# Minibinder replacements against a Lysobacter cupin

The target is a cupin from Lysobacter.

Target sequence: MSATVLRGAGYTAERAWGSTVVATFGDIEASVHWTDAGYPWHVNDGDELFVVLAGTVDMHWRRPGDPVQVATLEAGDLWSGKAGIEHRAVPRGQARVLVMETPFADTLVDAG

Starting binder sequence: NKEFERAMREYFSEAETIDELHDAWRQIILEDPFKDLPPEERRALRERKKELSRKRYKEIRAAQ

Predicted complex (target, then binder):
């Protein structure tokens, strides 16, 4: 039994999208990630909440077959994606994000 | 493709913590070693990767 503090806005990892799990809620993980590179296009088999803690992230998403939508997310902004939404997060420089989702939910989407 | 599955199984078995398992998973996602395989095999291996990762996750959680 414990409590801990992670200073998410300063979190770093050795590789892009390196992460650490900070909490679990049933089968949902809350993880903090550091990144300086875009994540490939993918789709999740469950819902995802994506929260920018520091930096700027361009989130690209689409329903399969639809045009891509883009939003620029700053610290404090949240992106909520339903299962089946294809998406790709691209940081401008470095970013730190909190992600809540079931573990290992993502599957790469073949180039369209 | 049995070669890819064997390599994945070995790779994931080396992870002893949840964070190590996520790192192993992410390396495969970012490198995408299946991208040049026929579509049917690529889909099957991507699904198998999920199965192996989720199985190892349960093992690590049970040991905590």
């Amino acid at each position: 039994m414990s409590a801990t503090v992670l200073r998410g806005a300063g979190y770093t990892a050795e590789r892009a999208w390196g992460s650490t799990v900070v909490a679990t809620f049933g089968d949902i993980e809350a993880s903090v990630h550091w990144t300086d590179a875009g994540y490939p296009w993918h789709v999740n088999d469950g819902d995802e909440l994506f929260v920018v803690l520091a930096g700027t992230v361009d989130m690209h998403w689409r329903r399969p077959g639809d045009p891509v939508q883009v939003a620029t997310l700053e610290a404090g902004d949240l992106w909520s994606g339903k299962a089946g939404i294809e998406h790709r997060a691209v940081p401008r420089g470095q970013a730190r994000v909190l992600v809540m989702e079931t573990p290992f939910a993502d599957t790469l989407v073949d180039a369209g | 493709n049995k070669e890819f599955e064997r390599a994945m199984r070995e790779y994931f078995s080396e992870a002893e913590t949840i964070d190590e398992l996520h790192d192993a998973w992410r390396q495969i996602i970012l490198e995408d070693p299946f991208k040049d395989l026929p579509p049917e095999e690529r889909r099957a291996l991507r699904e198998r990767k999920k199965e192996l990762s989720r199985k190892r996750y349960k093992e690590i959680r049970a040991a905590q």

Every structure here is computed rather than measured, as is every judgment of whether a change strengthens, weakens or preserves binding.

## Trial 1: R26F/R42Y

Binder R26 lies against target W17 and hydrogen-bonds to its backbone and to S19, while binder R42 forms a salt bridge with target D110. In this binder, R26F/R42Y is predicted to reduce binding sharply, so the starting design remains the incumbent. The variant cannot be placed reliably on the target. Lost polar contacts or the bulk of two rings could be responsible.

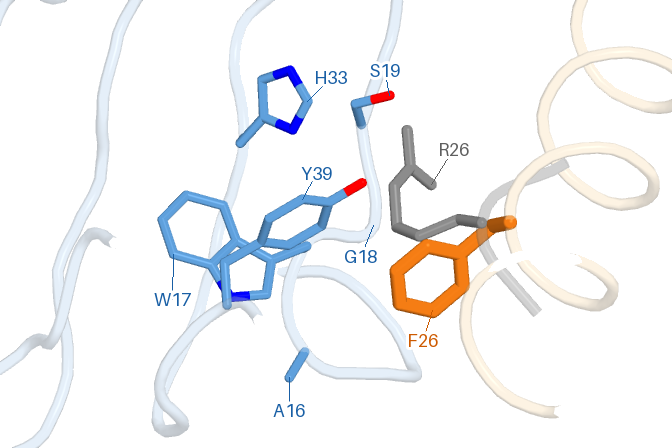
R26F near target W17 and S19, with the old side chain gray, the new one orange and target residues blue. Only one of the repeated predictions is pictured each time, with dashes for its possible hydrogen bonds; the description keeps to bonds found in a majority of the models.

## Trial 2: W25M/K50H

Binder W25, in helix 2, touches target F104 and hydrogen-bonds to D106. Binder K50, in helix 3, pairs with target D45 and hydrogen-bonds to T107 and the A105 backbone. One would expect W25M/K50H to bind more weakly than the incumbent. M25 keeps only F104, and H50 trades the salt bridge for a hydrogen bond and loses T107. The mostly neutral histidine probably suits the acidic D45 less well.

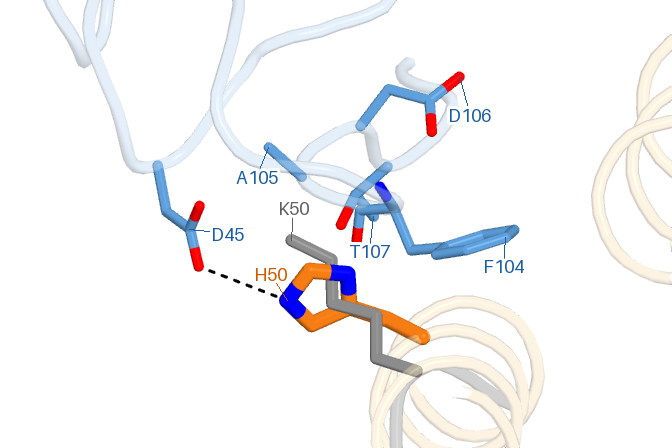
K50H beside target D45, A105 and T107.

## Trial 3: R26A/Y57L/R61L

Binder R26 holds target W17 and S19, binder Y57 hydrogen-bonds to target E29 and covers P103 and F104, and binder R61 grazes target T24. The modelled interaction with R26A/Y57L/R61L is essentially unaffected, and the incumbent stays. A26 only brushes W17, L57 keeps P103 and F104, and L61 has no lasting contact. R26's hydrogen bonds appear dispensable here, so their loss alone is unlikely to explain trial 1.

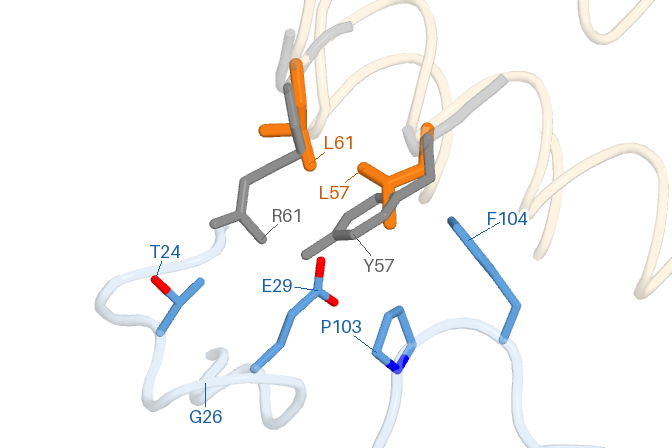
Y57L/R61L with target T24, E29, P103 and F104.

## Trial 4: I18V/L30M

In helix 2, binder I18 grazes target V21 and E29, and binder L30 rests on target Y39 and P40. Carrying I18V/L30M, the design is predicted to be a stronger binder, and it becomes the incumbent. Both positions keep their partners, and binder I29 also reaches target P40. Flexible methionine may fit this nonpolar loop surface better, though V18 could contribute.

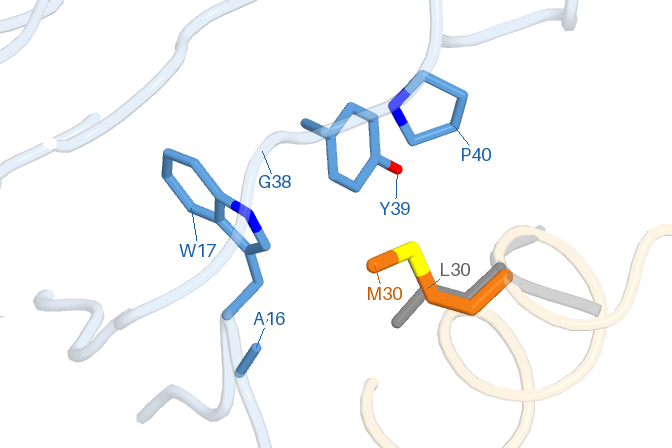
L30M beside target Y39 and P40.

## Trial 5: L21V/R54F/R61Y

Binder L21 touches target F104, and binder R61 grazes target T24. Binder R54 pairs with target D45 and hydrogen-bonds to the backbone of P103 and F104. L21V/R54F/R61Y greatly reduces predicted binding. V21 keeps F104 and Y61 stays peripheral. F54 lies against P103 and F104 but offers neither charge nor hydrogen bonds, the likeliest cause of the drop.

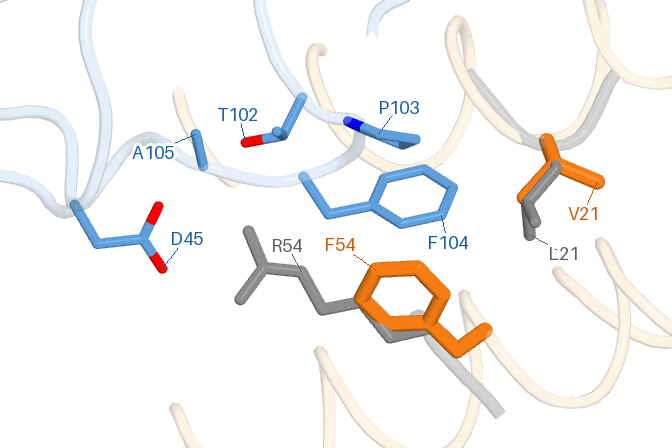
R54F/L21V around target D45, P103 and F104.

## Trial 6: S53F/R54Y

Binder S53 sits against target F104, next to binder R54 and its salt bridge with target D45. One would expect S53F/R54Y to bind far more weakly than the incumbent. No dependable arrangement of the complex emerges. Two large rings may crowd F104, and tyrosine cannot supply arginine's charge.

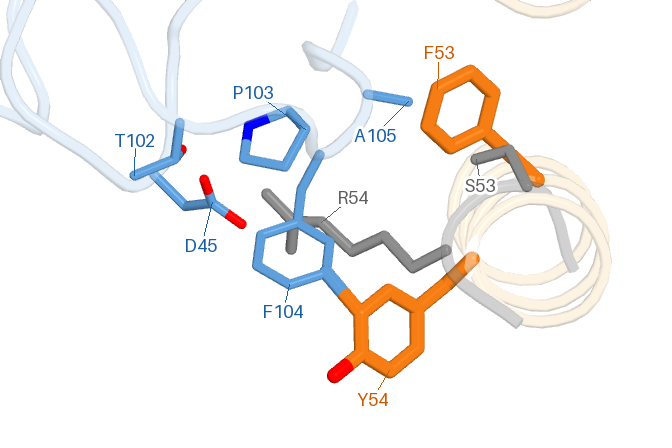
R54Y/S53F near target D45 and F104.

## Trial 7: D19A/R54E

Binder D19 hydrogen-bonds to target T20 and the V21 backbone, and binder R54 links target D45 with the P103 and F104 backbone. The computed interaction with D19A/R54E suffers badly. A19 loses steady contact, and E54 puts a negative charge close to D45. Repulsion there probably compounds the missing hydrogen bonds.

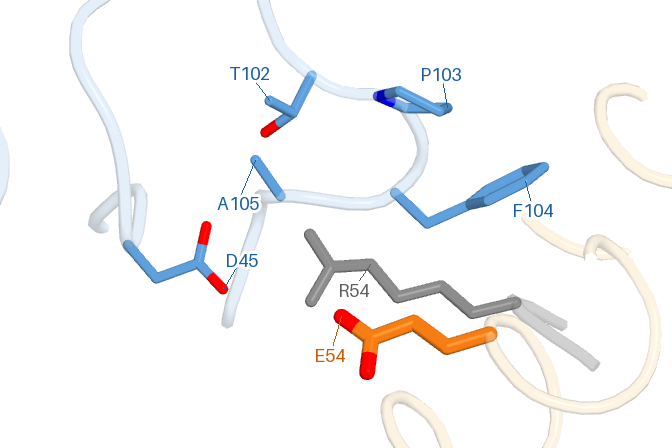
R54E with target D45, P103 and F104.

## Trial 8: D19E/M30L

Binder D19 is bonded to target T20 and V21, and binder M30 covers target Y39 and P40. Carrying D19E/M30L, the design is predicted to be a weaker binder than the incumbent. E19 merely brushes target S19, and L30 keeps Y39 but not P40. Glutamate may be too long for aspartate's hydrogen bonds, although either replacement could be costly.

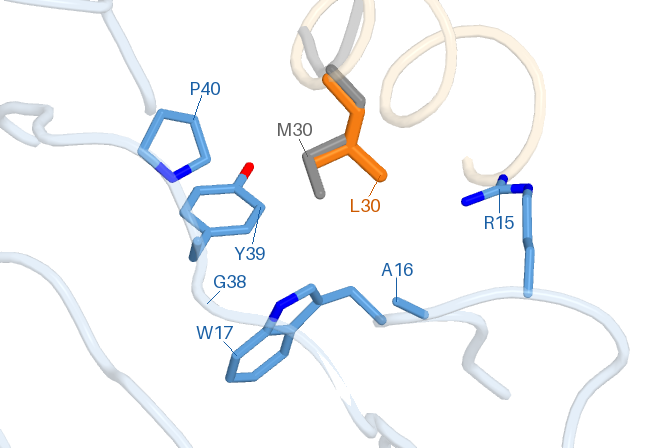
M30L next to target Y39 and P40.

## Trial 9: W25F/D32N/S53A

Binder W25 and S53 both touch target F104, and W25 also hydrogen-bonds to target D106. Binder D32, in a loop, meets target L108. W25F/D32N/S53A boosts predicted binding, and all three replacements enter the incumbent. The F104 and L108 contacts persist, while the D106 bond goes. Less polar neighbors may suit these two hydrophobic residues, but no replacement can be credited alone.

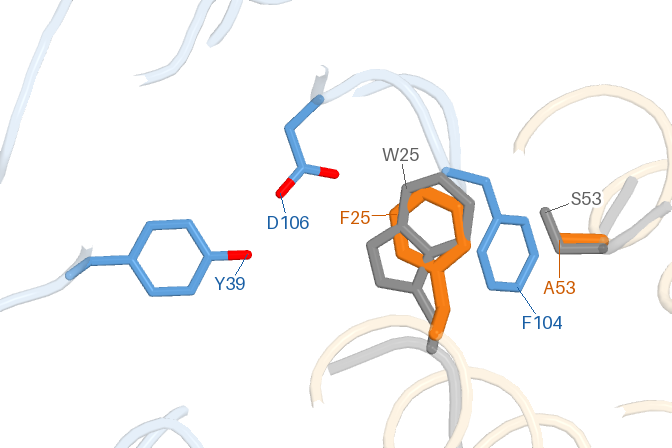
W25F/S53A around target F104 and D106.

## Trial 10: S13G/H22N

Binder S13, in helix 1, has no lasting target contact. Binder H22 hydrogen-bonds to target E29 and touches P103 and F104. One would expect S13G/H22N to bind less tightly than the incumbent. N22 retains only F104, and binder I29 loses target L108. Asparagine may fall short of E29, and glycine may loosen helix 1.

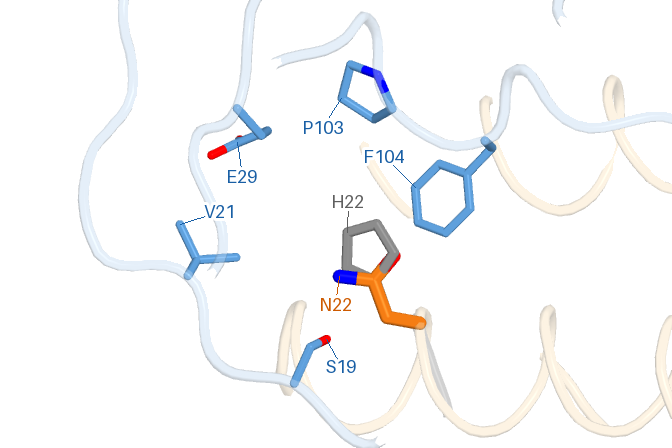
H22N with target E29, P103 and F104.

## Trial 11: P39A/Y57K

Binder P39, in helix 3, makes no steady target contact, while binder Y57 engages target E29, P103 and F104. The modelled interaction with P39A/Y57K suffers. K57 forms a salt bridge with E29 and keeps F104, but both it and binder R54 lose P103. A39 stays clear of the target, so these contacts cannot show whether removing the proline matters.

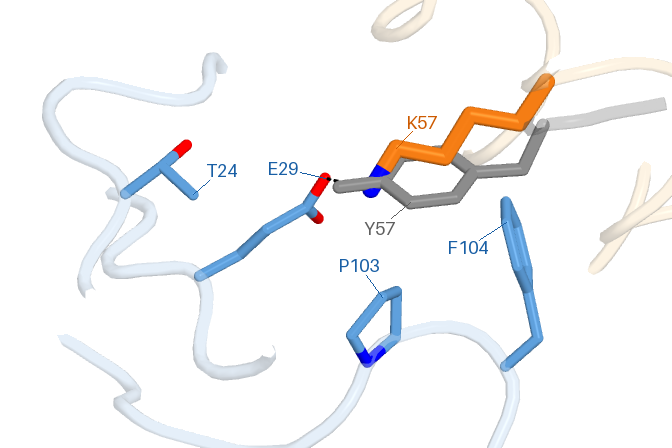
Y57K beside target E29, P103 and F104.

## Trial 12: R46Q/Y57K

Binder R46 lies along target T107 and L108 and pairs with D110, and binder Y57 again meets target E29, P103 and F104. Carrying R46Q/Y57K, the design is predicted to be a stronger binder, and it becomes the incumbent. Q46 exchanges the salt bridge for a hydrogen bond to the L108 backbone, K57 pairs with E29, and binder K49 gains the target D106 backbone. Since Y57K also appears in trial 11, the new backbone bonds are the more plausible source of the gain.

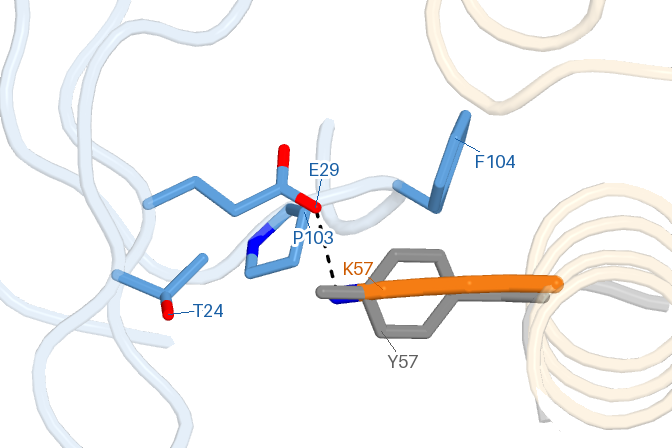
Y57K with target T24, E29, P103 and F104.

## Trial 13: M30E/K49L

Binder M30 covers target Y39 and P40, and binder K49 hydrogen-bonds to the target D106 backbone. M30E/K49L reduces predicted binding. E30 only skims the surface, binder I29 also loses Y39 and P40, and L49 has no steady contact. A carboxylate probably suits this nonpolar patch poorly, and leucine's side chain cannot donate a hydrogen bond.

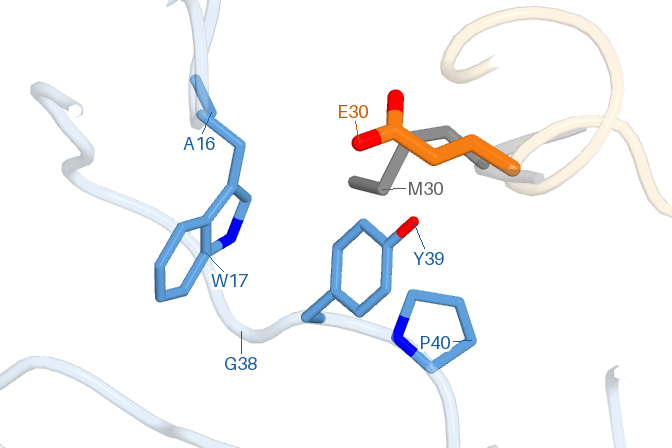
M30E near target W17, Y39 and P40.

## Trial 14: L21H/K50R/R54N

Binder L21 touches target F104, while binder K50 and R54 both pair with target D45. One would expect L21H/K50R/R54N to bind much more weakly than the incumbent. H21 keeps F104, R50 keeps D45 but loses T107, and N54 only touches F104. One positive charge at D45 may be insufficient, though a more polar residue 21 could also hurt.

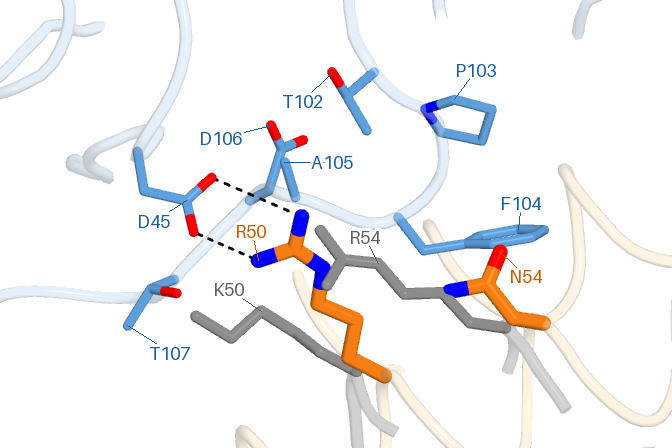
K50R/R54N with target D45, F104 and T107.

## Trial 15: H22K/N32D/Q46R

Binder H22 hydrogen-bonds to target E29, and binder N32 and Q46 meet target L108, Q46 also bonding to its backbone. The computed interaction with H22K/N32D/Q46R suffers severely. K22 pairs with E29, R46 pairs with target D110, and D32 still touches L108. The backbone bonds from binder positions 46 and 49 disappear, but the contacts do not fully explain so large a drop. Extra salt bridges need not help.

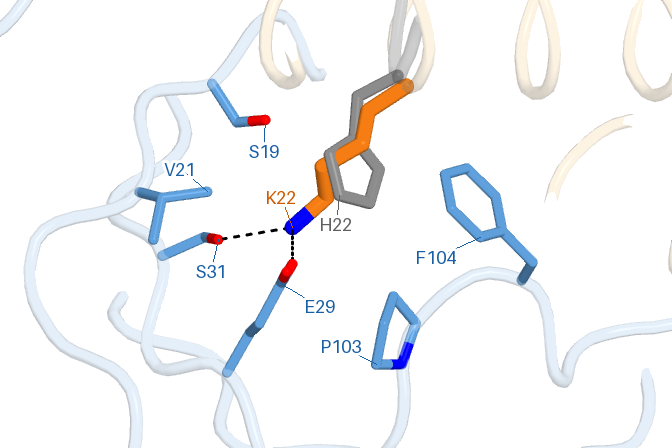
H22K beside target E29, S31 and F104.

## Trial 16: F25Y/K50F

Binder F25 rests on target F104, and binder K50 pairs with target D45 and hydrogen-bonds to T107. Carrying F25Y/K50F, the design is predicted to be a far weaker binder than the incumbent. Y25 adds hydrogen bonds to the target A105 and D106 backbone, and F50 lies along A105 to T107. These gains apparently fail to make up for lysine's polar contacts.

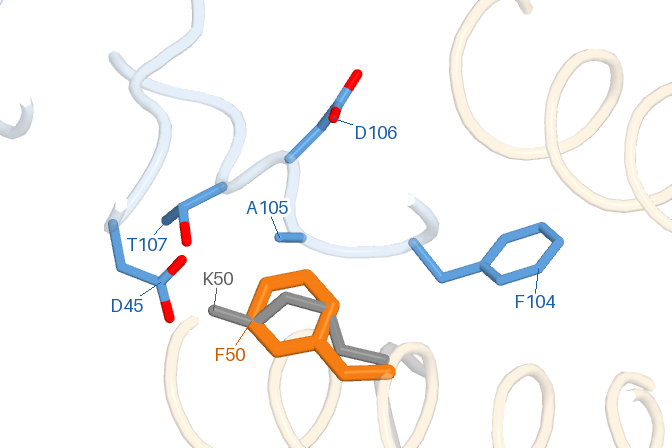
K50F with target D45, A105, D106 and T107.

## Trial 17: F25L/K50A

Binder F25 touches target F104, and binder K50 reaches target D45, A105 and T107. F25L/K50A sharply reduces predicted binding. L25 keeps F104, but A50 only grazes it, and binder R54 loses its bond to the F104 backbone. The missing lysine is again the likely cause, although position 25 changes too.

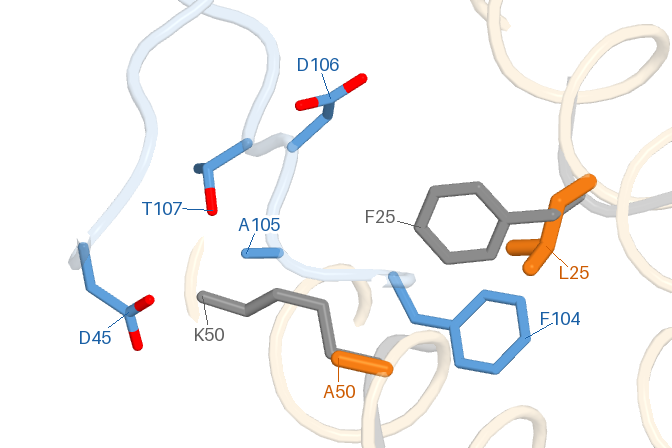
K50A/F25L around target D45, F104 and T107.

## Trial 18: L21M/A53D/K57L

Binder L21, A53 and K57 surround target F104, and K57 also pairs with target E29. One would expect L21M/A53D/K57L to bind far less tightly than the incumbent. All three still touch F104, but the E29 salt bridge goes and binder R26 leaves target W17. Since leucine at 57 is tolerated in trial 3, placing the charged D53 against a hydrophobic ring is the stronger suspect.

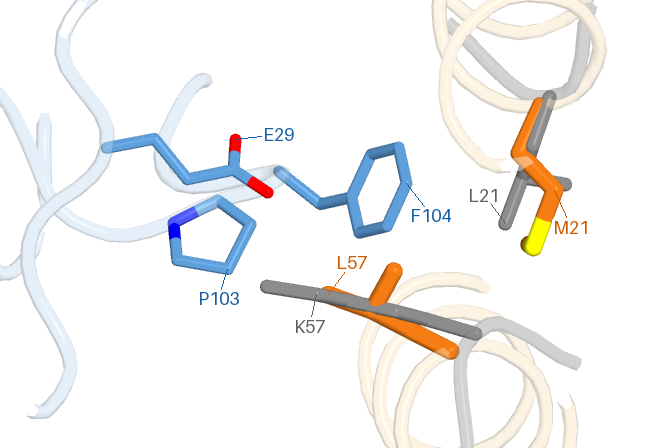
K57L/L21M with target E29, P103 and F104.

## Trial 19: E47K/K57Y

Binder E47 grazes target T107, and binder K57 meets target E29 and F104. The modelled interaction with E47K/K57Y is about unchanged, so the incumbent stays. K47 has no steady contact, while Y57 hydrogen-bonds to E29 and regains P103. Lysine and tyrosine seem to serve comparably at 57.

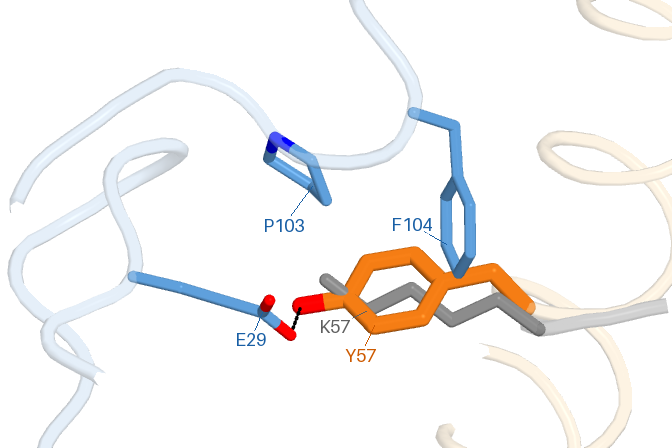
K57Y beside target E29, P103 and F104.

## The resulting design

The best design is that of trial 12, carrying I18V/W25F/L30M/D32N/R46Q/S53A/Y57K. It is predicted to bind far better than the starting design, with a confidently modelled interface.

Final binder sequence: NKEFERAMREYFSEAETVDELHDAFRQIIMENPFKDLPPEERRALQERKKELARKRKKEIRAAQ

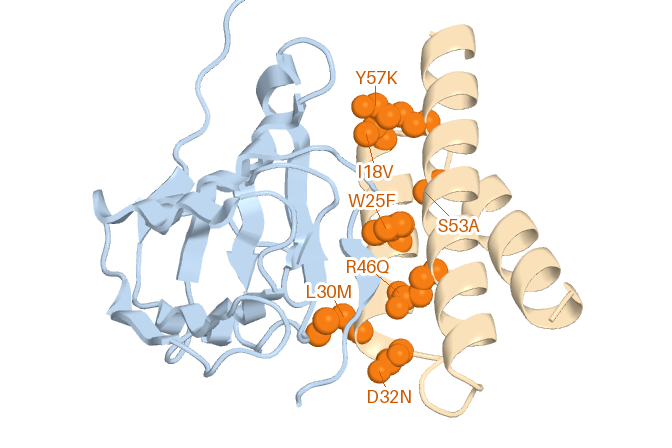
The whole final complex, with the target pale blue, the binder pale orange and side chains that differ from the start as orange spheres.

## What the target favors

The predictions favor a binder that encloses target F104 with L21, H22, F25, a small uncharged residue at 53, and lysine or tyrosine at 57. H22 and residue 57 also supply polar partners for target E29. Beside this cluster, target D45 appears to want both binder K50 and R54, and every variant replacing either is predicted to bind more weakly.

Further out, the predictions favor nonpolar I29 and M30 on target Y39 and P40, and the short D19 at target T20 and V21. Neutral N32 and Q46 suit target L108, with Q46 and K49 bonding to the target backbone. Binder R42 retains its salt bridge with target D110, while R26 appears more dispensable than its contacts suggest.

These preferences are inferred from replacements made in combination. They argue against acidic residues at binder positions 30, 53 and 54, against aromatic rings in place of K50 or R54, and against trading backbone hydrogen bonds for extra salt bridges.